Side-chain variants of a minibinder against a deazaflavin-dependent nitroreductase

The target was a deazaflavin-dependent nitroreductase from Chloroflexota, with the sequence: MGQLTHRPNAVQRALHVITRTQTGSWLFARLLHHLDRPVLRLSHGRFSLTSALAGLPVVAVTTIGAKSGQPRTLPLVAIPDGENVILIASNFGQQQHPAWYYNLRAHPETRLTYEGKTVTYLAQETDGVERERCWQCAVTLYSGYRRYQERAGQRKIGVFLLKPQTK

The starting design was a minibinder of 72 residues: SEEEEKEKRFIDYIIADQKLDMQIDAVNEAIEDVEKAGELEDKEEYLKILKIILKILKEMKAQVKKEYLESQ

Here is the predicted structure of the unmutated complex.
Amino acid sequence: MGQLTHRPNAVQRALHVITRTQTGSWLFARLLHHLDRPVLRLSHGRFSLTSALAGLPVVAVTTIGAKSGQPRTLPLVAIPDGENVILIASNFGQQQHPAWYYNLRAHPETRLTYEGKTVTYLAQETDGVERERCWQCAVTLYSGYRRYQERAGQRKIGVFLLKPQTK
Amino acid sequence: SEEEEKEKRFIDYIIADQKLDMQIDAVNEAIEDVEKAGELEDKEEYLKILKIILKILKEMKAQVKKEYLESQ
């Protein structure tokens, strides 16, 4: 396989469709408004297709593998909470926790990278009132988290609060 | 450096791929909701449009992956 030597590459073209359709996404979102009527009604106002297709703050998260001790980089939604960040171990509502859930429990120091900037955080799994507060922040950002919890059934989705380490 | 550029391309790819996965999941949920509806005006038209959107998202996901692999 030869290496890609030409620009713009297909990754940039796909990103251009997404970013250029920010304006085109405005027109697309207005068409989606008609689709949202039945979706909102059928979900009793809990789920909107338009909001689900809006851009979510996905960042690269680097954890330390619980078994391997090696860094693992994966994409996660970073829910803002002041200086802190909330991560939801939803795994799209599957029955199992995602592997990174166990990684963060074993090794709470993690790095978040977005637009070339990397910040180190310490993660702590929340419970009780703090978990509920963080969960509501997440649902406010993306109502689909409610659907993930319904899918997960008996698995209580892990909710981590990440506090920045000082410089 | 070339190593920093490779890391940037990887990070850009996994972020784009995840956004598409979440969008695909959301559209699949909408399709399921509409399919389960007993009475819904224009049900088949909604499903047709949703399935077209789903197809486009899946094609975008495949294209993003293809171009990332070719950039290696």
């Amino acid at each position: 396989m030869g290496q890609l030597t030409h620009r713009p590459n297909a990754v940039q073209r796909a990103l251009h469709v997404i970013t250029r359709t920010q304006t085109g996404s405005w027109l697309f979102a207005r068409l989606l408004h008609h689709l949202d009527r039945p979706v909102l009604r059928l979900s009793h106002g809990r789920f909107s297709l338009t909001s689900a297709l809006a851009g979510l703050p996905v960042v690269a998260v680097t954890t330390i593998g619980a078994k391997s001790g090696q860094p693992r980089t994966l994409p996660l939604v970073a829910i803002p909470d002041g200086e802190n960040v909330i991560l939801i171990a939803s795994n799209f509502g599957q029955q199992q926790h995602p592997a990174w859930y166990y990684n963060l429990r074993a090794h709470p120091e993690t790095r978040l990278t977005y637009e070339g900037k990397t910040v180190t955080y310490l993660a702590q799994e929340t419970d009780g009132v703090e978990r509920e507060r963080c969960w509501q922040c997440a649902v406010t950002l993306y109502s689909g988290y409610r659907r993930y919890q319904e899918r997960a059934g008996q698995r209580k989705i892990g909710v981590f609060l990440l506090k920045p380490q000082t410089k | 450096s070339e190593e920093e550029e490779k890391e940037k391309r990887f990070i850009d790819y996994i972020i784009a791929d995840q956004k598409l996965d979440m969008q695909i999941d959301a559209v699949n949920e909408a399709i399921e909701d509409v399919e389960k509806a007993g009475e819904l005006e224009d049900k088949e038209e909604y499903l047709k449009i949703l399935k077209i959107i789903l197809k486009i998202l899946k094609e975008m996901k495949a294209q993003v992956k293809k171009e990332y692999l070719e950039s290696q």

All structures and changes in binding described here were predicted by computation, and none was observed experimentally.

The first candidate carried the swap E29M in the binder's first helix and was predicted to strengthen binding greatly. The starting design could not be placed reliably on the target, whereas this variant docked with M29 against target F47, R147, Y148 and R151. A flexible, uncharged side chain probably suited the aromatic rings and arginine stems better than glutamate did, despite the positive charge nearby. This candidate became the parent, the design on which further swaps were made.

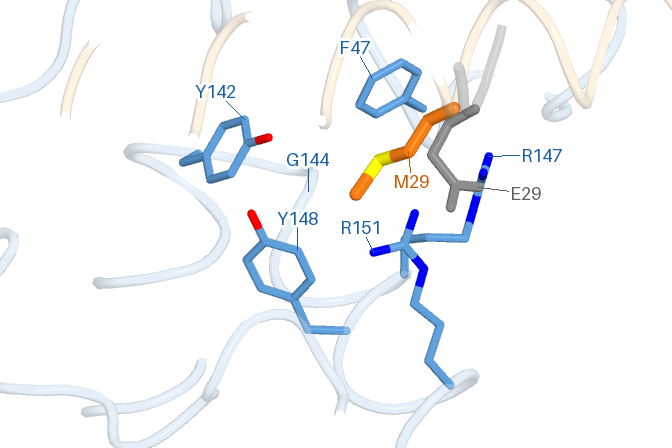
The E29M swap beside target F47, R147, Y148 and R151, with the old side chain in gray, the new one in orange and target residues in blue. Throughout, dashed lines are the polar contacts of just the one model drawn; the discussion ignores those that don't recur across predictions.

Swapping I15E, in the same helix, was expected to reduce affinity and was not retained. Isoleucine had rested on the target strand residues V58 and V59. Glutamate kept those contacts and added a hydrogen bond to the backbone of target A60, but this apparently did not repay the cost of holding a charge against nonpolar side chains.

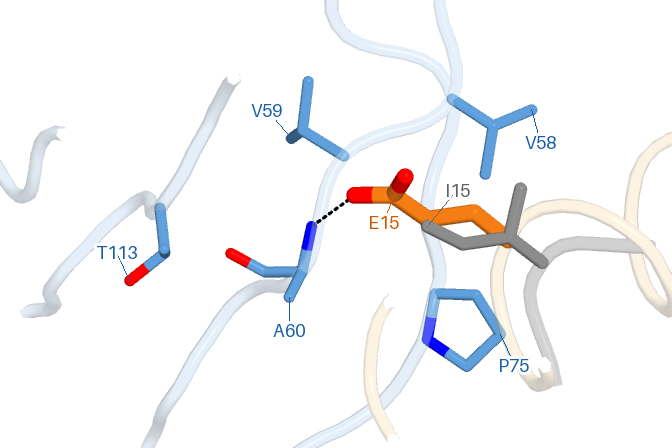
The I15E swap with target V58, V59 and A60.

With Q18N, also in the first helix, the modelled interface deteriorated, and the parent was kept. Both amides lay against target V58 and P75, so no lost partner explained the result. Asparagine is a methylene shorter and may have fitted that surface less closely, and it is also less favorable in a helix.

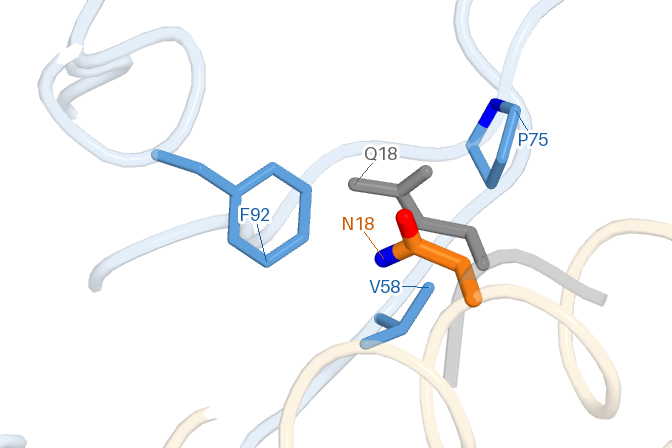
The Q18N swap near target V58, P75 and F92.

The D33Y swap, late in the first helix, was predicted to be tolerated, with no clear gain. Aspartate had formed a salt bridge with target R147, whereas tyrosine leaned on target S43 and F47. Elsewhere, binder Q23 gained a hydrogen bond to the backbone of target A52 and binder A26 met target Y142, but binder K36 came close to the like charge of R147. These effects may have cancelled, and the parent retained D33.

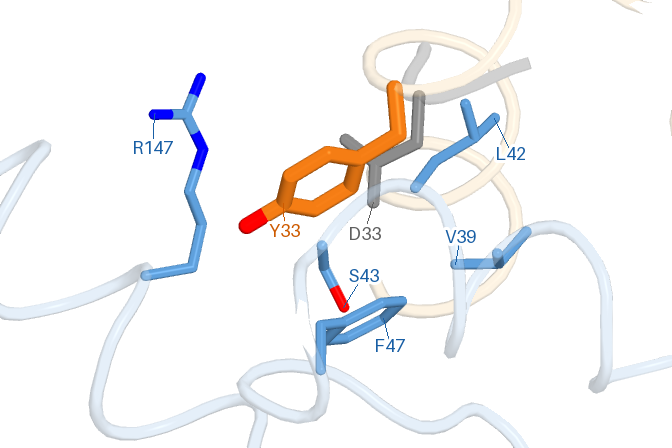
The D33Y swap with target S43, F47 and R147.

In the second helix, I56V left predicted binding about the same and was not adopted. Isoleucine had touched target V11 and L15, while valine touched Q12 and L15, and binder M60 lost its own contact with L15. This helical patch of the target seemed able to accommodate a slightly smaller hydrophobic residue.

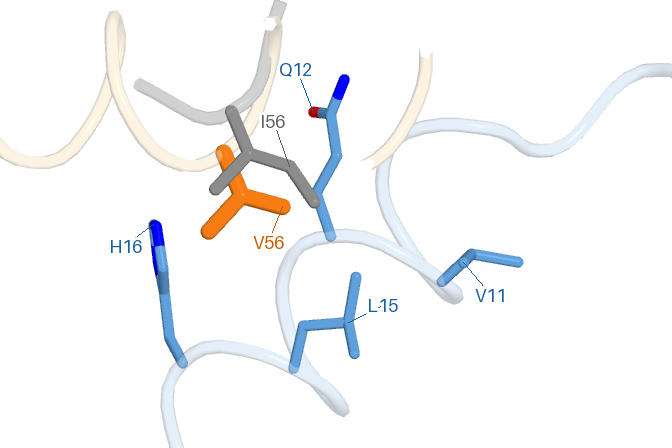
The I56V swap among target V11, Q12 and L15.

The next candidate combined Q18Y and D21A in the first helix and was expected to enhance affinity. Tyrosine preserved the glutamine's contacts with target V58 and P75 and extended to L76 and F92. Binder position 21 only grazed F92 before and after, and binder M60 parted from target L15. The broader reach of the ring may have helped, as may replacing a charged aspartate with helix-favoring alanine, but the two effects could not be separated. Both swaps passed into the new parent.

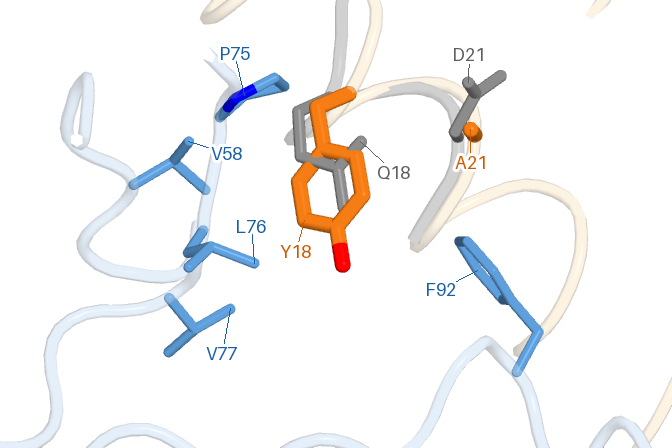
The Q18Y and D21A swaps with target V58, P75, L76 and F92.

Shortening a first-helix side chain through I14V was predicted to weaken binding. Isoleucine had spanned target T73, L74 and P75, and valine reached only P75. The missing carbon was probably needed to cover this stretch of strand, and I14 stayed in the parent.

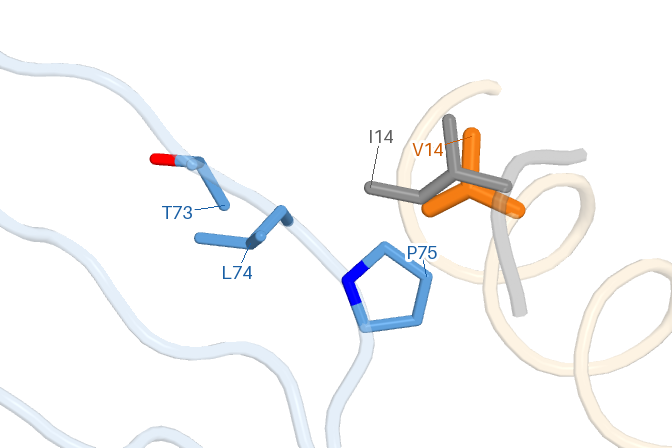
The I14V swap alongside target T73, L74 and P75.

Together, the first-helix swaps D12Y and M29Y were predicted to be highly damaging, and neither was kept. Binder D12 had lacked a stable partner, while Y12 touched target M1. In the parent, M29 lay against target F47, G144, R147 and Y148. Tyrosine there exchanged G144 for R151 and formed hydrogen bonds to R151 and the R147 backbone, and binder E59 gained a hydrogen bond to target N9. These added contacts did not explain the decline, which could have come from either swap.

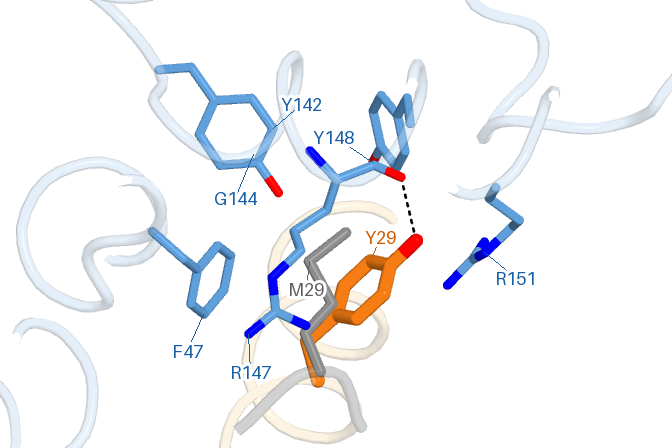
The M29Y swap with target F47, G144, R147, Y148 and R151.

The modelled interface deteriorated sharply with Y18I, so the parent kept its tyrosine. Isoleucine still met target V58, P75 and F92 but no longer reached L76, while binder K55 and M60 picked up target V11 and L15, respectively. The contact changes were modest for so large an effect. A side chain branched close to the backbone may have fitted poorly against the target strands.

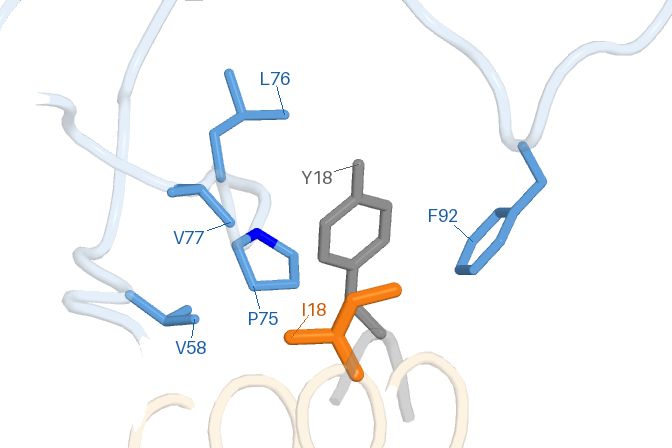
The Y18I swap beside target V58, P75, L76 and F92.

A candidate bearing I14L and M29D was expected to reduce affinity substantially and was set aside. Leucine at binder position 14 held target T73 and P75 but lost L74. Aspartate at position 29 made salt bridges with target R147 and R151 and a backbone hydrogen bond to R147, while giving up the methionine's contacts with F47, G144 and Y148. Charge pairing may have been a poor substitute for nonpolar packing, consistent with the glutamate of the starting design, although I14L could also have contributed.

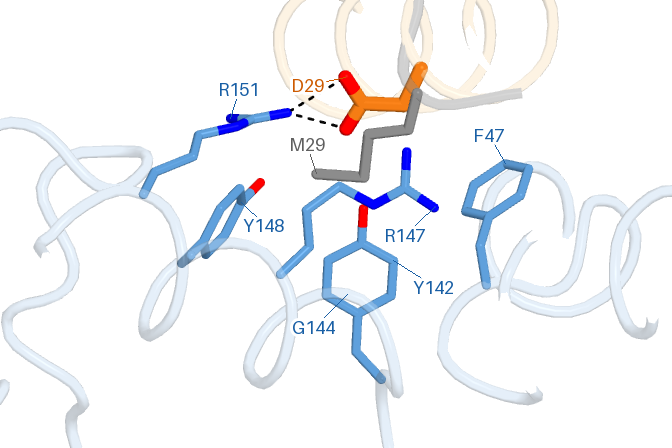
The M29D swap among target F47, R147, Y148 and R151.

Pairing I15F with M29T was predicted to weaken binding severely, and the parent stood. Binder I15 had covered target V58 and V59, and M29 had occupied the patch around target F47 and Y148, but the variant had no dependable bound arrangement to compare. Crowding by phenylalanine and the short reach of threonine were both plausible causes, and neither could be confirmed.

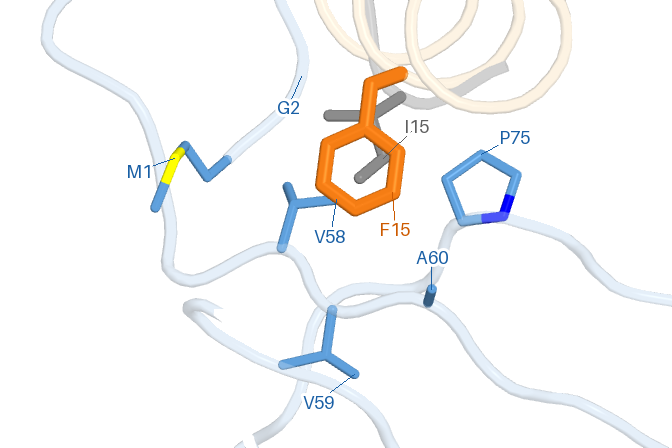
The I15F swap with target V58, V59 and A60.

On its own, D12T was predicted to be damaging and was not carried forward. Neither residue held a steady contact with the target, and elsewhere binder V27, I53 and M60 gained contacts with target L53, F28 and I18, respectively. The contacts therefore offered no explanation. The sensitivity of this position did caution against blaming the earlier D12Y and M29Y result on position 29 alone.

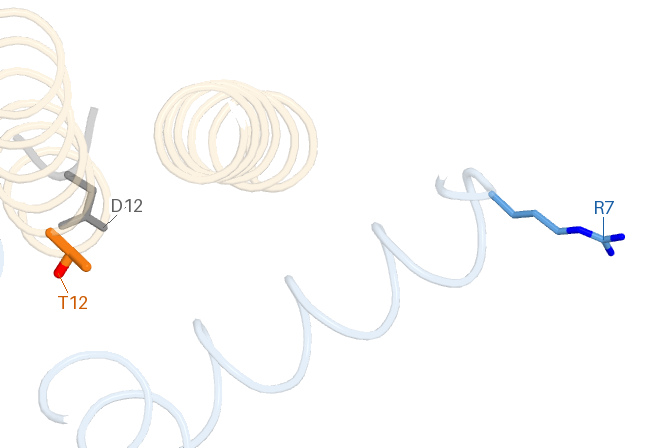
The D12T swap and target R7.

Combining A26V in the first helix with A37Y in the following loop was expected to reduce affinity greatly. Binder A26 had touched target F47, and valine added L49, A52 and Y142. Binder A37 had sat against target L42, which tyrosine scarcely brushed, while binder I53 gained target L32. Either alanine may have occupied a space too tight for a larger residue, and both remained in the parent.

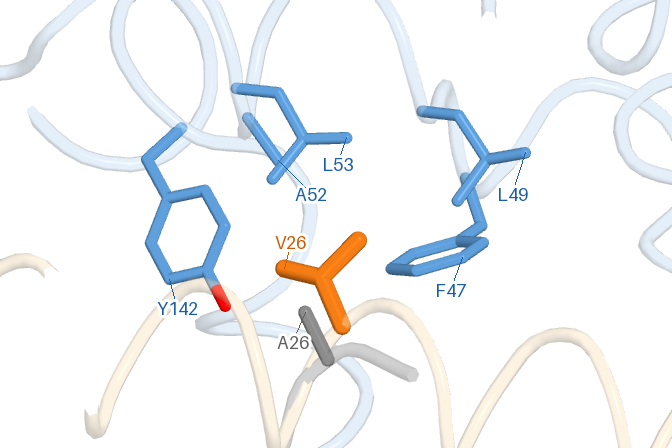
The A26V swap with target F47, L49, A52 and Y142.

The first-helix swap L20K caused the modelled interface to deteriorate markedly and was discarded. Leucine had no consistent target partner, whereas lysine formed a hydrogen bond to the backbone of target T19, and the binder as a whole shifted. Binder E32 gained a salt bridge with target R151, and binder A30 lost target V39. The new polar contacts seemed to come at the price of a less favorable overall placement.

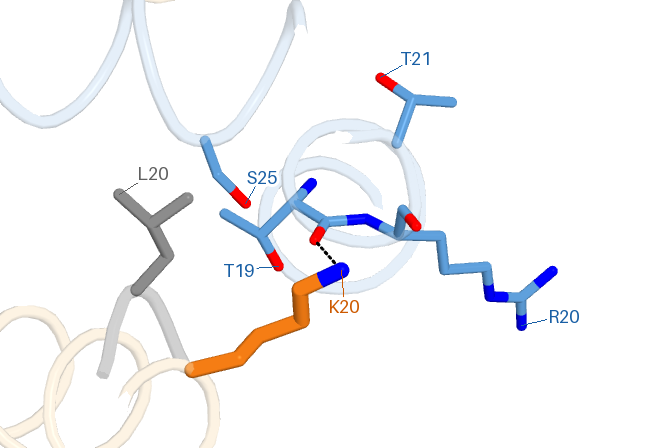
The L20K swap near target T19, R20 and T21, with the old binder superimposed on the new pose.

Midway along the first helix, M22I was predicted to be advantageous. Isoleucine retained the methionine's contacts with target L56, F92 and Y142 but not V77. Binder L40 and I53 gained contacts with target P38 and L35, respectively, while binder D25 lost its hydrogen bond to target Y148. A more compact, less flexible side chain may have filled this hydrophobic site at lower cost and let the loop and second helix settle against the target. This candidate became the parent.

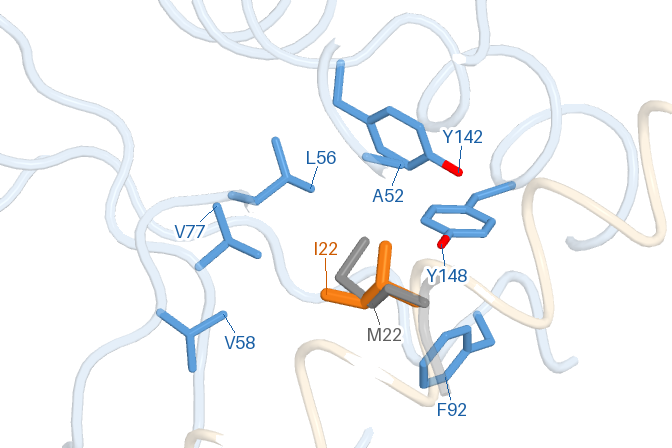
The M22I swap among target L56, V77, F92 and Y142.

The swaps I14M and M29F together were predicted to weaken binding greatly and were not retained. Methionine at binder position 14 touched only target P75, losing T73 and L74. Phenylalanine at position 29 kept target F47, R147 and Y148 and added G144 and R151. Binder I11 moved from target A60 to T73, binder D25 moved from target F92 to Y148, and binder Q23 lost its hydrogen bond to the backbone of target A52. The reduced strand coverage recalled I14V, but a rigid ring at position 29 might also have been responsible.

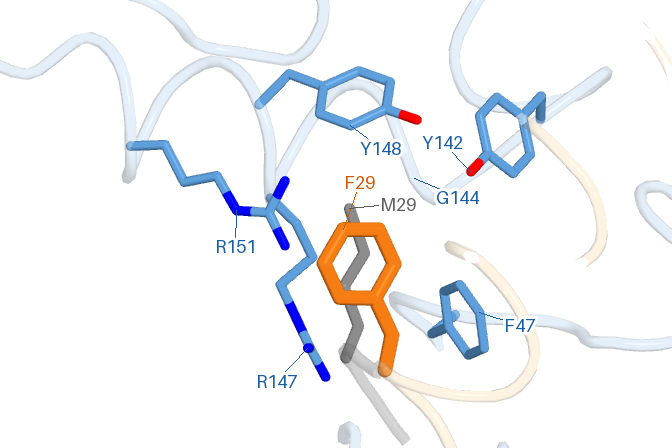
The M29F swap beside target F47, G144, R147, Y148 and R151.

When D33Y was joined by Y46I in the second helix, the candidate was expected to reduce affinity, and the parent was unchanged. Binder Y33 again traded the salt bridge with target R147 for contacts with S43 and F47. Binder Y46 had lain against target L35, P38 and V39 and formed a hydrogen bond to the L35 backbone, whereas isoleucine only skimmed P38. Among other adjustments, binder I53 lost L35 and binder E32 paired with R147. Since D33Y alone had been tolerated, albeit in an earlier parent, losing the reach and hydroxyl of Y46 was the likelier cause.

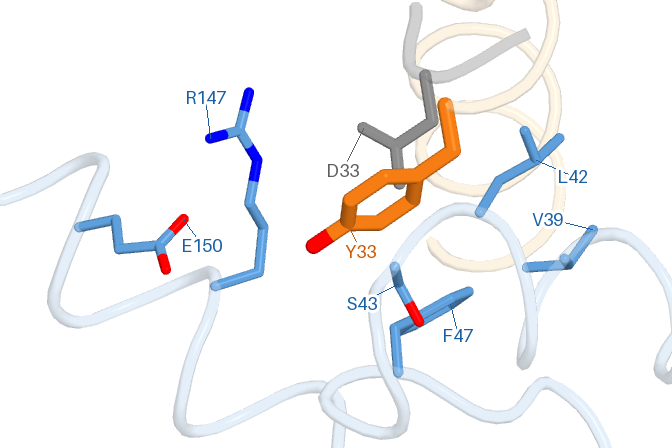
The D33Y swap near target L42, S43, F47 and R147.

The Y18E swap was predicted to be tolerated, leaving binding essentially unchanged, and was not adopted. Glutamate touched target V58, P75 and F92 and lost L76, just as isoleucine had, so that loss could not by itself explain the Y18I result. Length without branching near the backbone may have mattered more than an aromatic ring. The result also left open that D21A had contributed to the gain it shared with Q18Y.

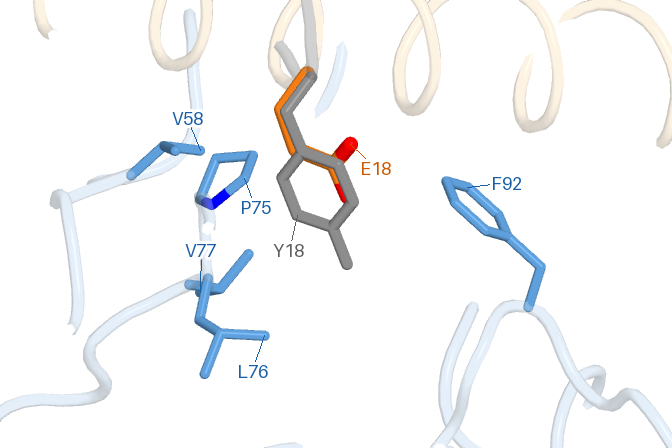
The Y18E swap with target V58, P75, L76 and F92.

With E59N in the second helix, the modelled interface neither improved nor deteriorated appreciably. Glutamate had made only glancing contact with target N9, and asparagine had no persistent partner, suggesting that this peripheral position contributed little. The parent kept E59.

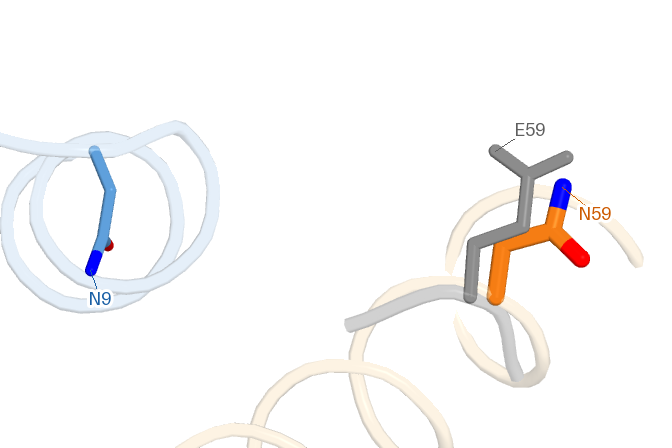
The E59N swap and target N9.

The best design overall was thus the parent established by M22I, which also carried E29M, Q18Y and D21A. Its interface was modelled with confidence, and it was predicted to bind far more strongly than the starting design.

Its sequence was: SEEEEKEKRFIDYIIADYKLAIQIDAVNMAIEDVEKAGELEDKEEYLKILKIILKILKEMKAQVKKEYLESQ

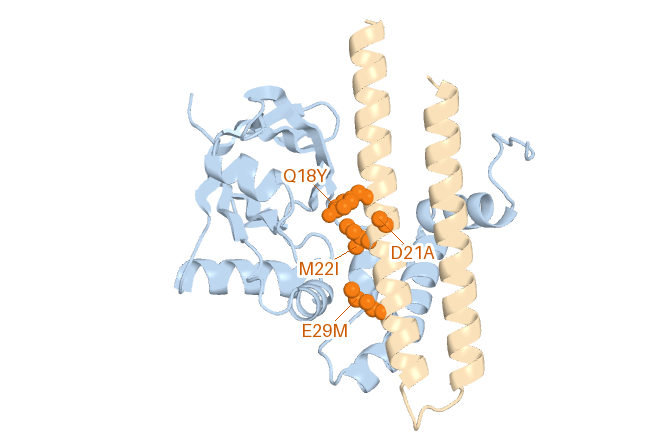
The whole final complex, with the target in pale blue, the binder in pale orange and side chains that differ from the start as orange spheres.

Taken together, the predictions favored a largely nonpolar face along the binder's first helix. Isoleucines at positions 14 and 15 covered the target strands at T73 to P75 and at V58 and V59. Binder position 18 accepted tyrosine or glutamate, with alanine at 21, and position 22 preferred isoleucine to methionine against target L56, F92 and Y142. Methionine at binder position 29, against target F47, R147 and Y148, gave the largest predicted gain. Every later candidate that replaced it fared much worse, although each carried a second swap. Binder Y46 appeared to support the interface at target L35, P38 and V39. Polar contacts came from binder Q23, bonded to the backbone of target A52 and L53, and from binder D25 and D33, paired with target R151 and R147, though D33 proved replaceable.

The predictions disfavored shortening binder position 14, placing an acid at 15, using asparagine or isoleucine at 18, and introducing threonine at 12 or lysine at 20. They also disfavored enlarging the alanines at 26 and 37 together, whereas positions 56 and 59 allowed modest changes. Added hydrogen bonds and salt bridges often accompanied weaker predicted binding, so the modelled target appeared to reward well-fitted side chains more than additional contacts.